# Designing a minibinder against a DUF3168 protein

The target is a DUF3168 domain-containing protein. Its site spans a patch of β-strands and nearby loops, where aromatic and aliphatic side chains lie among polar and charged ones.

Target sequence: MSAIVYPRMEVLQSLYELTADITPNRFITTRPNAVGEQMEEFLLIRISQSMDEWGNVCQFSTGQIAVFARDVQGGLENTLMLERMQSAVMGIFGKERVINTPIYTAWEPRLLPGGSDSAGFHSLIIQFRLQIK

Starting binder, 80 residues: DHPLFRVIDEMKELARRTGNLEMAKKGLKALMNKLGTDPKKFDKNFLKISEKDLEKLFKENGISDENIKLLLKVVRKVKQ

The two are predicted to dock like this:
């Protein structure tokens, strides 16, 4: 039985590898259920499964790299960490603001607000357009 | 900045404006099949291809003369 690897997983793995110098704490698709006290920050990498009405022309989608930082004392947002993380994630798109590989193109990264969660983290979201070739 | 991305956006707008999603999809598919799905390849080929060749391409893809005129307007807009 050959391995079943959807192009979608190859895109996620590529983004995982491209963010390796930002943090070791990177997760694909599913937020971890529990994080240890020593994890101060992580990334969550997701791409949409839903195809818009243009999917039979090319697989156009959206992707997100969410940056999470553990709250500082009092449940307050760690603004400095979030800024460092989001800037580093934006940086993987380079000067042209395009990631272009043989299997996909990701472009037009935008910084969107995230929120707080019940596990003591605040987040920001880097959303981008995606073409799976 | 990138013709491929602008063409994608303009074709979606054409579909919304005309109500003819299938015509816009046929146009985009024909362009990407001919010129490439990669922005570097698409953009280079897009800037070189003539309107005569585009008209031929769209006809070969079963697009009516009326709709070809709409698609060529999109191409001209992106090339401006």
């Amino acid at each position: 039985m050959s391995a079943i690897v959807y192009p979608r997983m190859e895109v996620l793995q590529s983004l995982y590898e491209l963010t390796a110098d930002i943090t070791p704490n990177r997760f694909i698709t599913t937020r971890p259920n529990a994080v240890g006290e020593q994890m101060e920050e992580f990334l969550l990498i997701r791409i949409s499964q839903s195809m818009d009405e243009w999917g039979n022309v090319c697989q156009f989608s959206t992707g997100q790299i969410a940056v999470f930082a553990r709250d500082v004392q009092g449940g307050l947002e760690n603004t400095l960490m979030l800024e460092r993380m989001q800037s580093a994630v934006m940086g993987i798109f380079g000067k042209e603001r395009v990631i272009n590989t043989p299997i996909y193109t990701a472009w037009e990264p935008r910084l969107l607000p995230g929120g707080s969660d019940s596990a003591g983290f605040h987040s920001l979201i880097i959303q981008f357009r995606l073409q799976i070739k | 900045d990138h013709p491929l991305f602008r063409v994608i956006d303009e074709m979606k707008e054409l579909a919304r404006r005309t109500g003819n999603l299938e015509m816009a999809k046929k146009g985009l598919k024909a362009l990407m099949n001919k010129l490439g799905t990669d922005p570097k390849k698409f953009d280079k080929n897009f800037l070189k291809i003539s309107e005569k060749d585009l008209e031929k391409l769209f006809k070969e893809n079963g697009i009516s003369d009326e709709n070809i005129k709409l698609l060529l307007k999109v191409v001209r807009k992106v090339k401006q």

All structures and binding effects described here are computed, not measured. Each mutant is made from the template, meaning the best design so far, and compared with it.

## Helix 2 and the binder's N-terminus

Q: What does K29M/M32A do in helix 2, where Lys29 rests on target Val57 and Met32 on target Cys58?

A: Predicted binding is weaker, and the template stays. No reliable pose emerges; lost packing against this target loop is one possible cause.

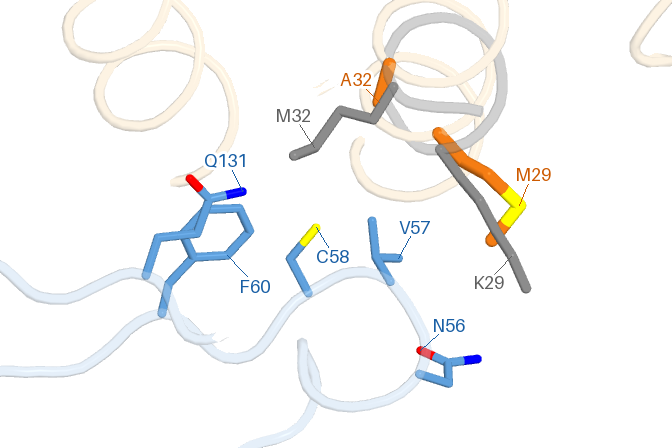
K29M/M32A near target Val57 and Cys58, with old side chains gray, new ones orange and target residues blue. The close-ups each come from a single predicted structure, whose polar contacts are dashed; the description keeps to bonds found in a majority of the models.

Q: Loop residue His2 touches target Val98. How does H2F fare?

A: Predicted affinity is essentially unchanged, so the template stands. Phe2 also touches Val98, suggesting that either ring serves.

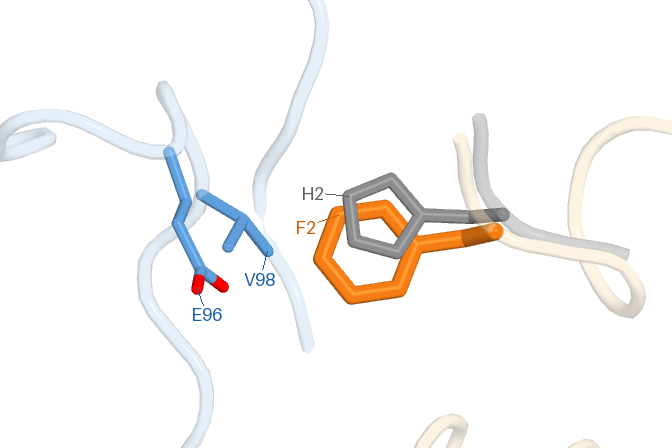
H2F beside target Glu96 and Val98.

Q: What about F5N/L21F/L28V? Phe5 in helix 1 covers target Val98, Thr105 and Trp107. In helix 2, Leu21 meets target Glu53 and Trp54, and Leu28 meets target Trp54, Val57 and Phe60.

A: The mutant is disfavored by the calculation, and its placement is uncertain. Smaller side chains at 5 and 28 probably sacrifice hydrophobic packing, though no mutation is isolated.

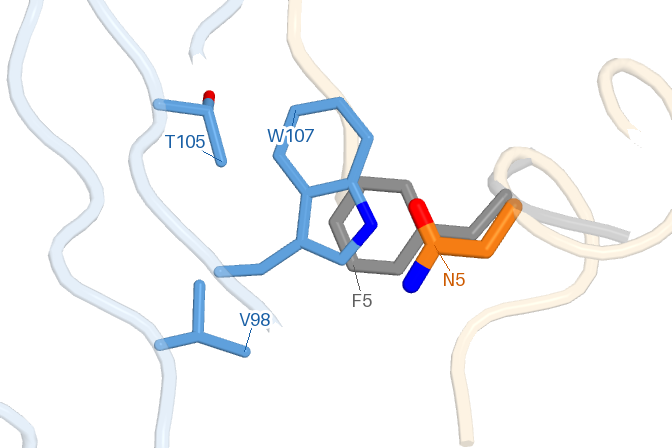
F5N laid onto the earlier design's pose, with target Val98, Thr105 and Trp107.

Q: What follows from H2F/L4Y/F46L? His2 touches target Val98, Leu4 in helix 1 grazes target Gln131, and Phe46 in helix 3 makes no lasting target contact.

A: Predicted affinity rises sharply, and this becomes the template. Phe2 lies against target Glu96 and Val98, while Tyr4 packs and hydrogen-bonds with Gln131. Binder Lys12 reaches target Phe60, binder Thr37 moves its backbone hydrogen bond from target Gln131 to Lys133, and binder Asp38 releases target Asn100 and Lys133. Tyrosine's reach and hydroxyl plausibly help, but the gain cannot be assigned to one mutation.

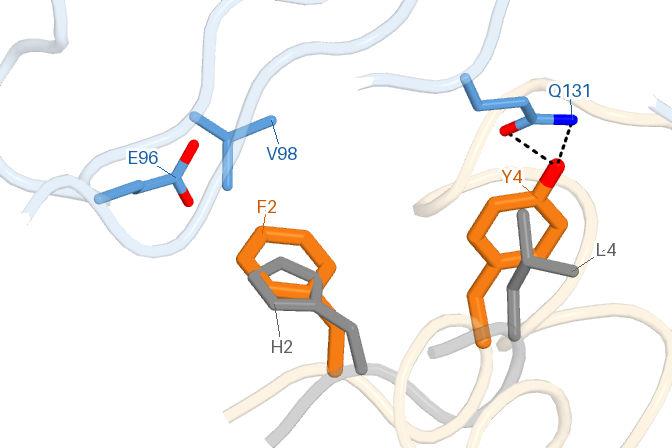
H2F/L4Y with target Glu96, Val98 and Gln131.

## Helix 1 and the target's strands

Q: Ile8 in helix 1 sits on target Phe60, and Ala24 in helix 2 on target Trp54. What does I8M/A24K do?

A: Predicted binding is much weaker, with no dependable pose. Lysine may crowd Trp54, or methionine may fit Phe60 poorly.

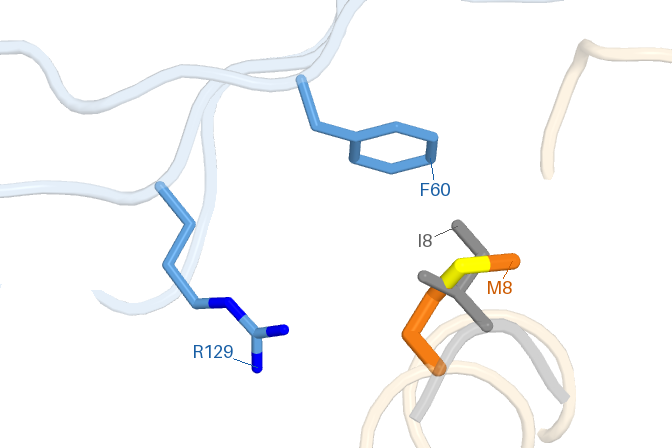
I8M near target Phe60 and Arg129.

Q: How does D9W fare, replacing helix 1's salt bridge partner for target Arg129?

A: Predicted affinity falls steeply. The binding geometry is unresolved, but a bulky neutral ring presumably cannot replace the charge pair.

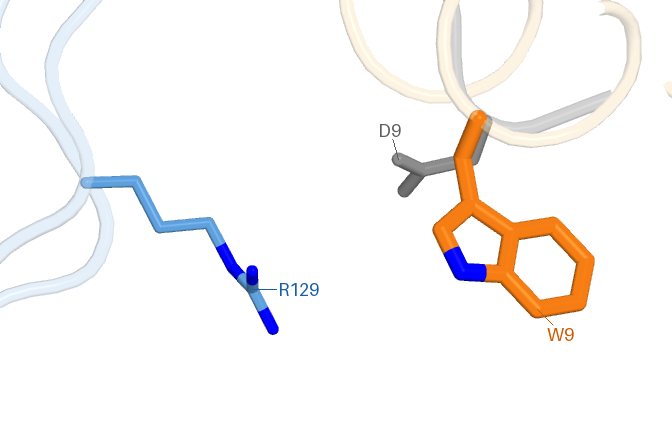
D9W beside target Arg129.

Q: What does I8T do at the position contacting target Phe60?

A: Predicted affinity is far lower. Thr8 still touches Phe60, while target Asn100 gains a hydrogen bond from binder Asp38 and loses contact with binder Pro39. Small, polar threonine likely covers the aromatic ring less well.

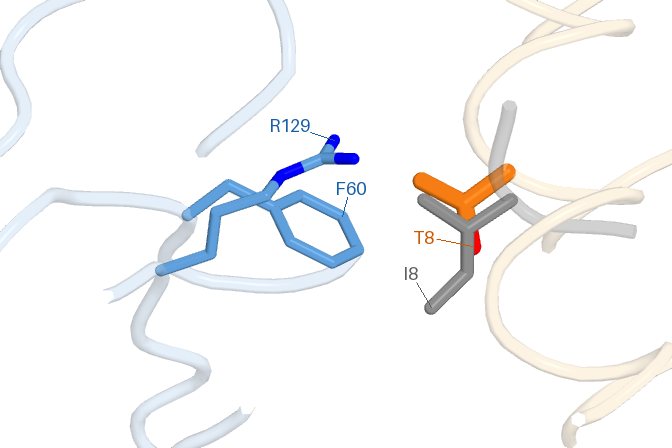
I8T with target Phe60 and Arg129.

Q: And A24I/M32E/T37Y? Ala24 touches target Trp54, Met32 touches target Cys58, and loop residue Thr37 holds target Lys133 through packing and a backbone hydrogen bond.

A: This combination is strongly disfavored by the calculation and cannot be placed reliably. Added bulk or a partly buried charge could be responsible.

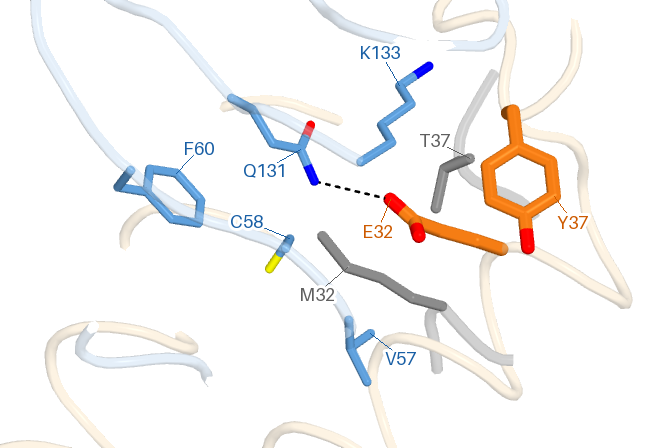
M32E/T37Y near target Cys58, Gln131 and Lys133.

Q: What happens with D9L, where Asp9 pairs with target Arg129?

A: Predicted binding is far weaker, and the pose is uncertain. Since leucine and tryptophan fare alike, lost charge seems a better explanation than size.

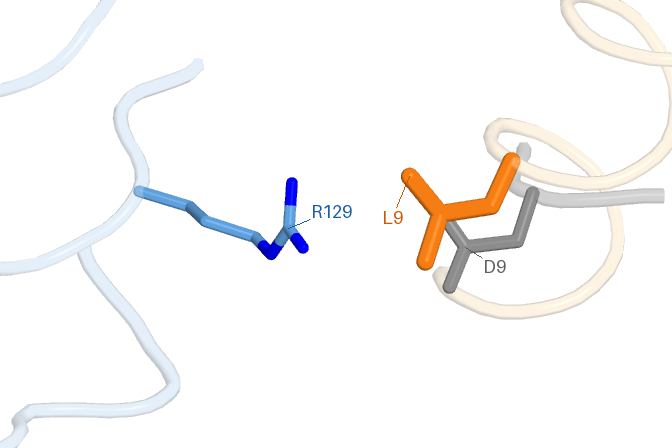
D9L beside target Arg129.

## Around target Trp54 and Lys133

Q: What does Y4L/M11S/L21I do? Tyr4 hydrogen-bonds to target Gln131, Met11 in helix 1 touches target Trp54, and Leu21 meets target Glu53 and Trp54.

A: Predicted affinity falls markedly. Leu4 only brushes Gln131, while Ser11 and Ile21 keep the same partners. Binder Lys12 and Leu28 leave target Phe60, although binder Asp38 gains a hydrogen bond to target Asn100. Losing the tyrosine's bond and loosening the packing may both contribute.

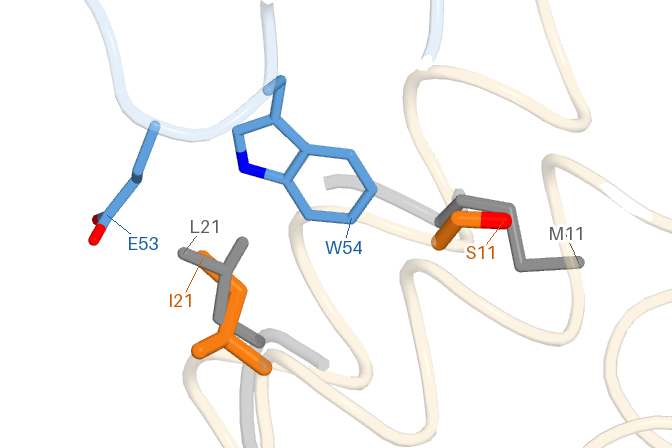
M11S/L21I with target Glu53 and Trp54.

Q: Thr37 engages target Lys133, and Pro39 in helix 3 leans on target Asn100. How does T37S/P39I fare?

A: Predicted affinity is much lower, and no trustworthy pose results. Threonine's methyl group or proline's rigidity may help shape this junction of loop and helix.

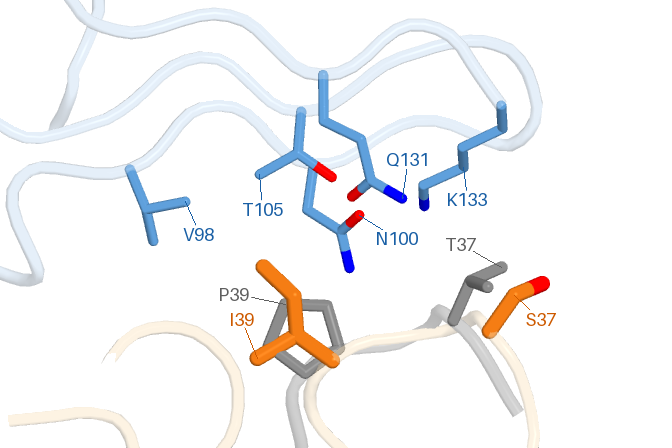
T37S/P39I near target Asn100, Thr105 and Lys133.

Q: What about I8V/L21F/K29A, where Ile8 contacts target Phe60, Leu21 target Glu53 and Trp54, and Lys29 target Val57?

A: Predicted binding is much weaker. With the placement unsettled, reduced packing at 8 and 29 or crowding at 21 are only possibilities.

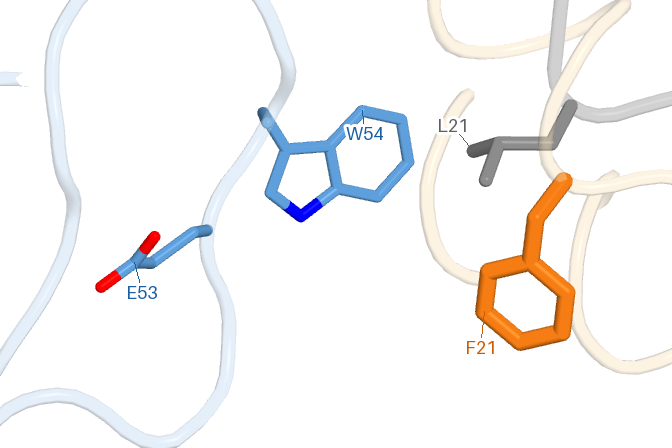
L21F beside target Glu53 and Trp54.

## The helices at and behind the interface

Q: Neither Leu35 in helix 2 nor Lys59 in helix 4 consistently touches the target. What does L35F/K59R do?

A: Predicted binding is stronger, and both mutations enter the template. Neither new residue makes a stable target contact, so the contacts do not explain the gain.

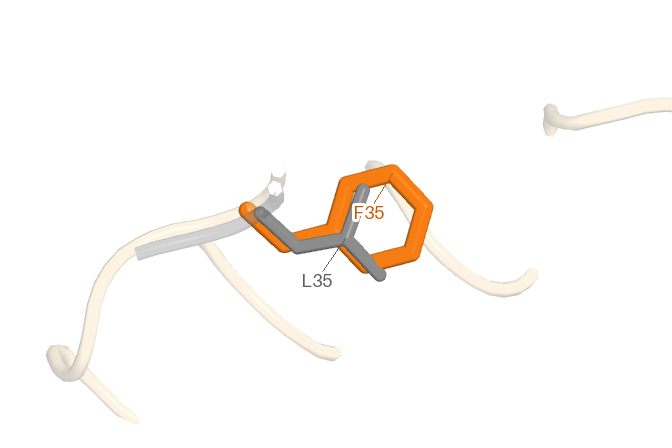
L35F, with no target residue close enough to draw.

Q: Leu28 lies against target Trp54, Val57 and Phe60. What follows from L28Q?

A: Predicted affinity falls sharply. Gln28 retains only Trp54, while binder Leu21 loses Trp54 and binder Lys29 loses Val57. A polar amide probably suits this hydrophobic patch poorly.

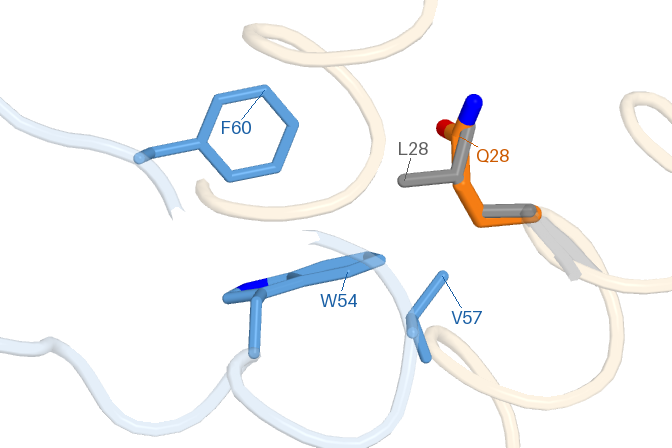
L28Q with target Trp54, Val57 and Phe60.

Q: Val7 in helix 1 has no regular partner on the target. How does V7M fare?

A: Predicted affinity is about the same, and the template keeps valine. Met7 finds no regular partner either, which may explain the tolerance.

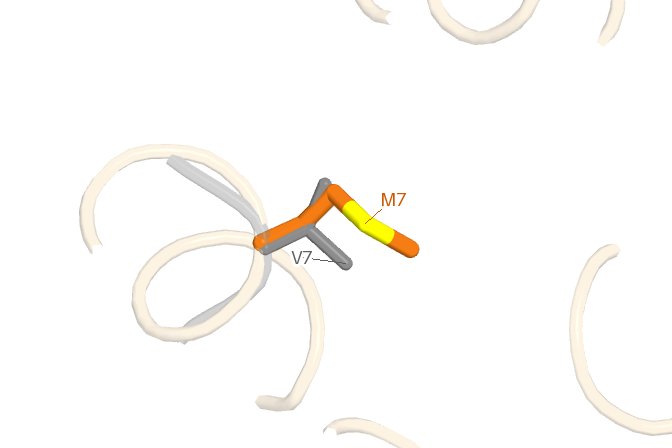
V7M, with no target residue near enough to show.

Q: What does L28F do to the position where leucine meets target Trp54, Val57 and Phe60?

A: It is favored by the calculation and joins the template. Phe28 touches only Trp54, and binder Ile8 gains target Trp107. Glutamine gives up the same two partners, so hydrophobic character, perhaps with ring-to-ring packing, seems to matter more than keeping them.

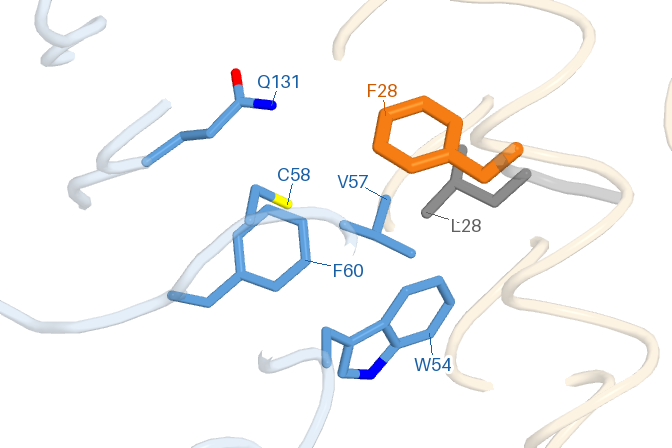
L28F near target Trp54, Val57 and Phe60.

## What the target wants

The best design carries H2F/L4Y/L28F/L35F/F46L/K59R. Its predicted binding is far stronger than the starting binder's, and its interface is modelled with confidence.

Final sequence: DFPYFRVIDEMKELARRTGNLEMAKKGFKALMNKFGTDPKKFDKNLLKISEKDLEKLFRENGISDENIKLLLKVVRKVKQ

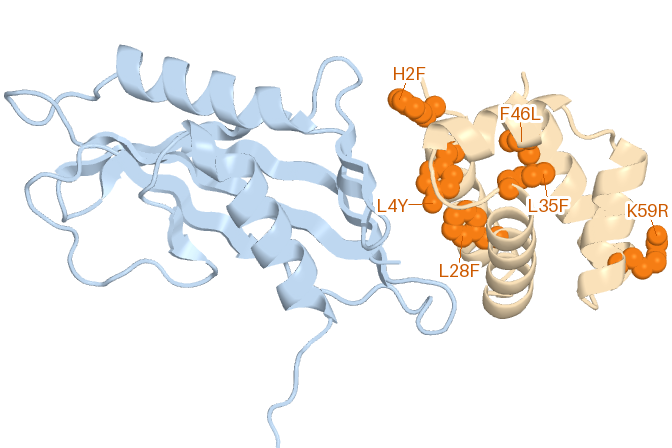
The final complex, with the target pale blue, the binder pale orange and side chains that differ from the start as orange spheres.

The predictions favor a hydrophobic center, with binder Ile8 against target Phe60 and Trp107 and binder Phe28 against target Trp54, plus an acidic residue at binder position 9 facing target Arg129. Single mutations support each of these preferences.

Combined mutations suggest, less firmly, a hydrogen-bonding aromatic at binder position 4 for target Gln131, and an aromatic at 5 over target Val98, Thr105 and Trp107. They also favor keeping binder Leu21 and small Ala24 beside target Trp54, and binder Thr37 and Pro39 by target Lys133 and Asn100. The clearest changes to avoid, according to the calculation, are polar side chains at binder positions 8 and 28 and hydrophobic replacements for Asp9.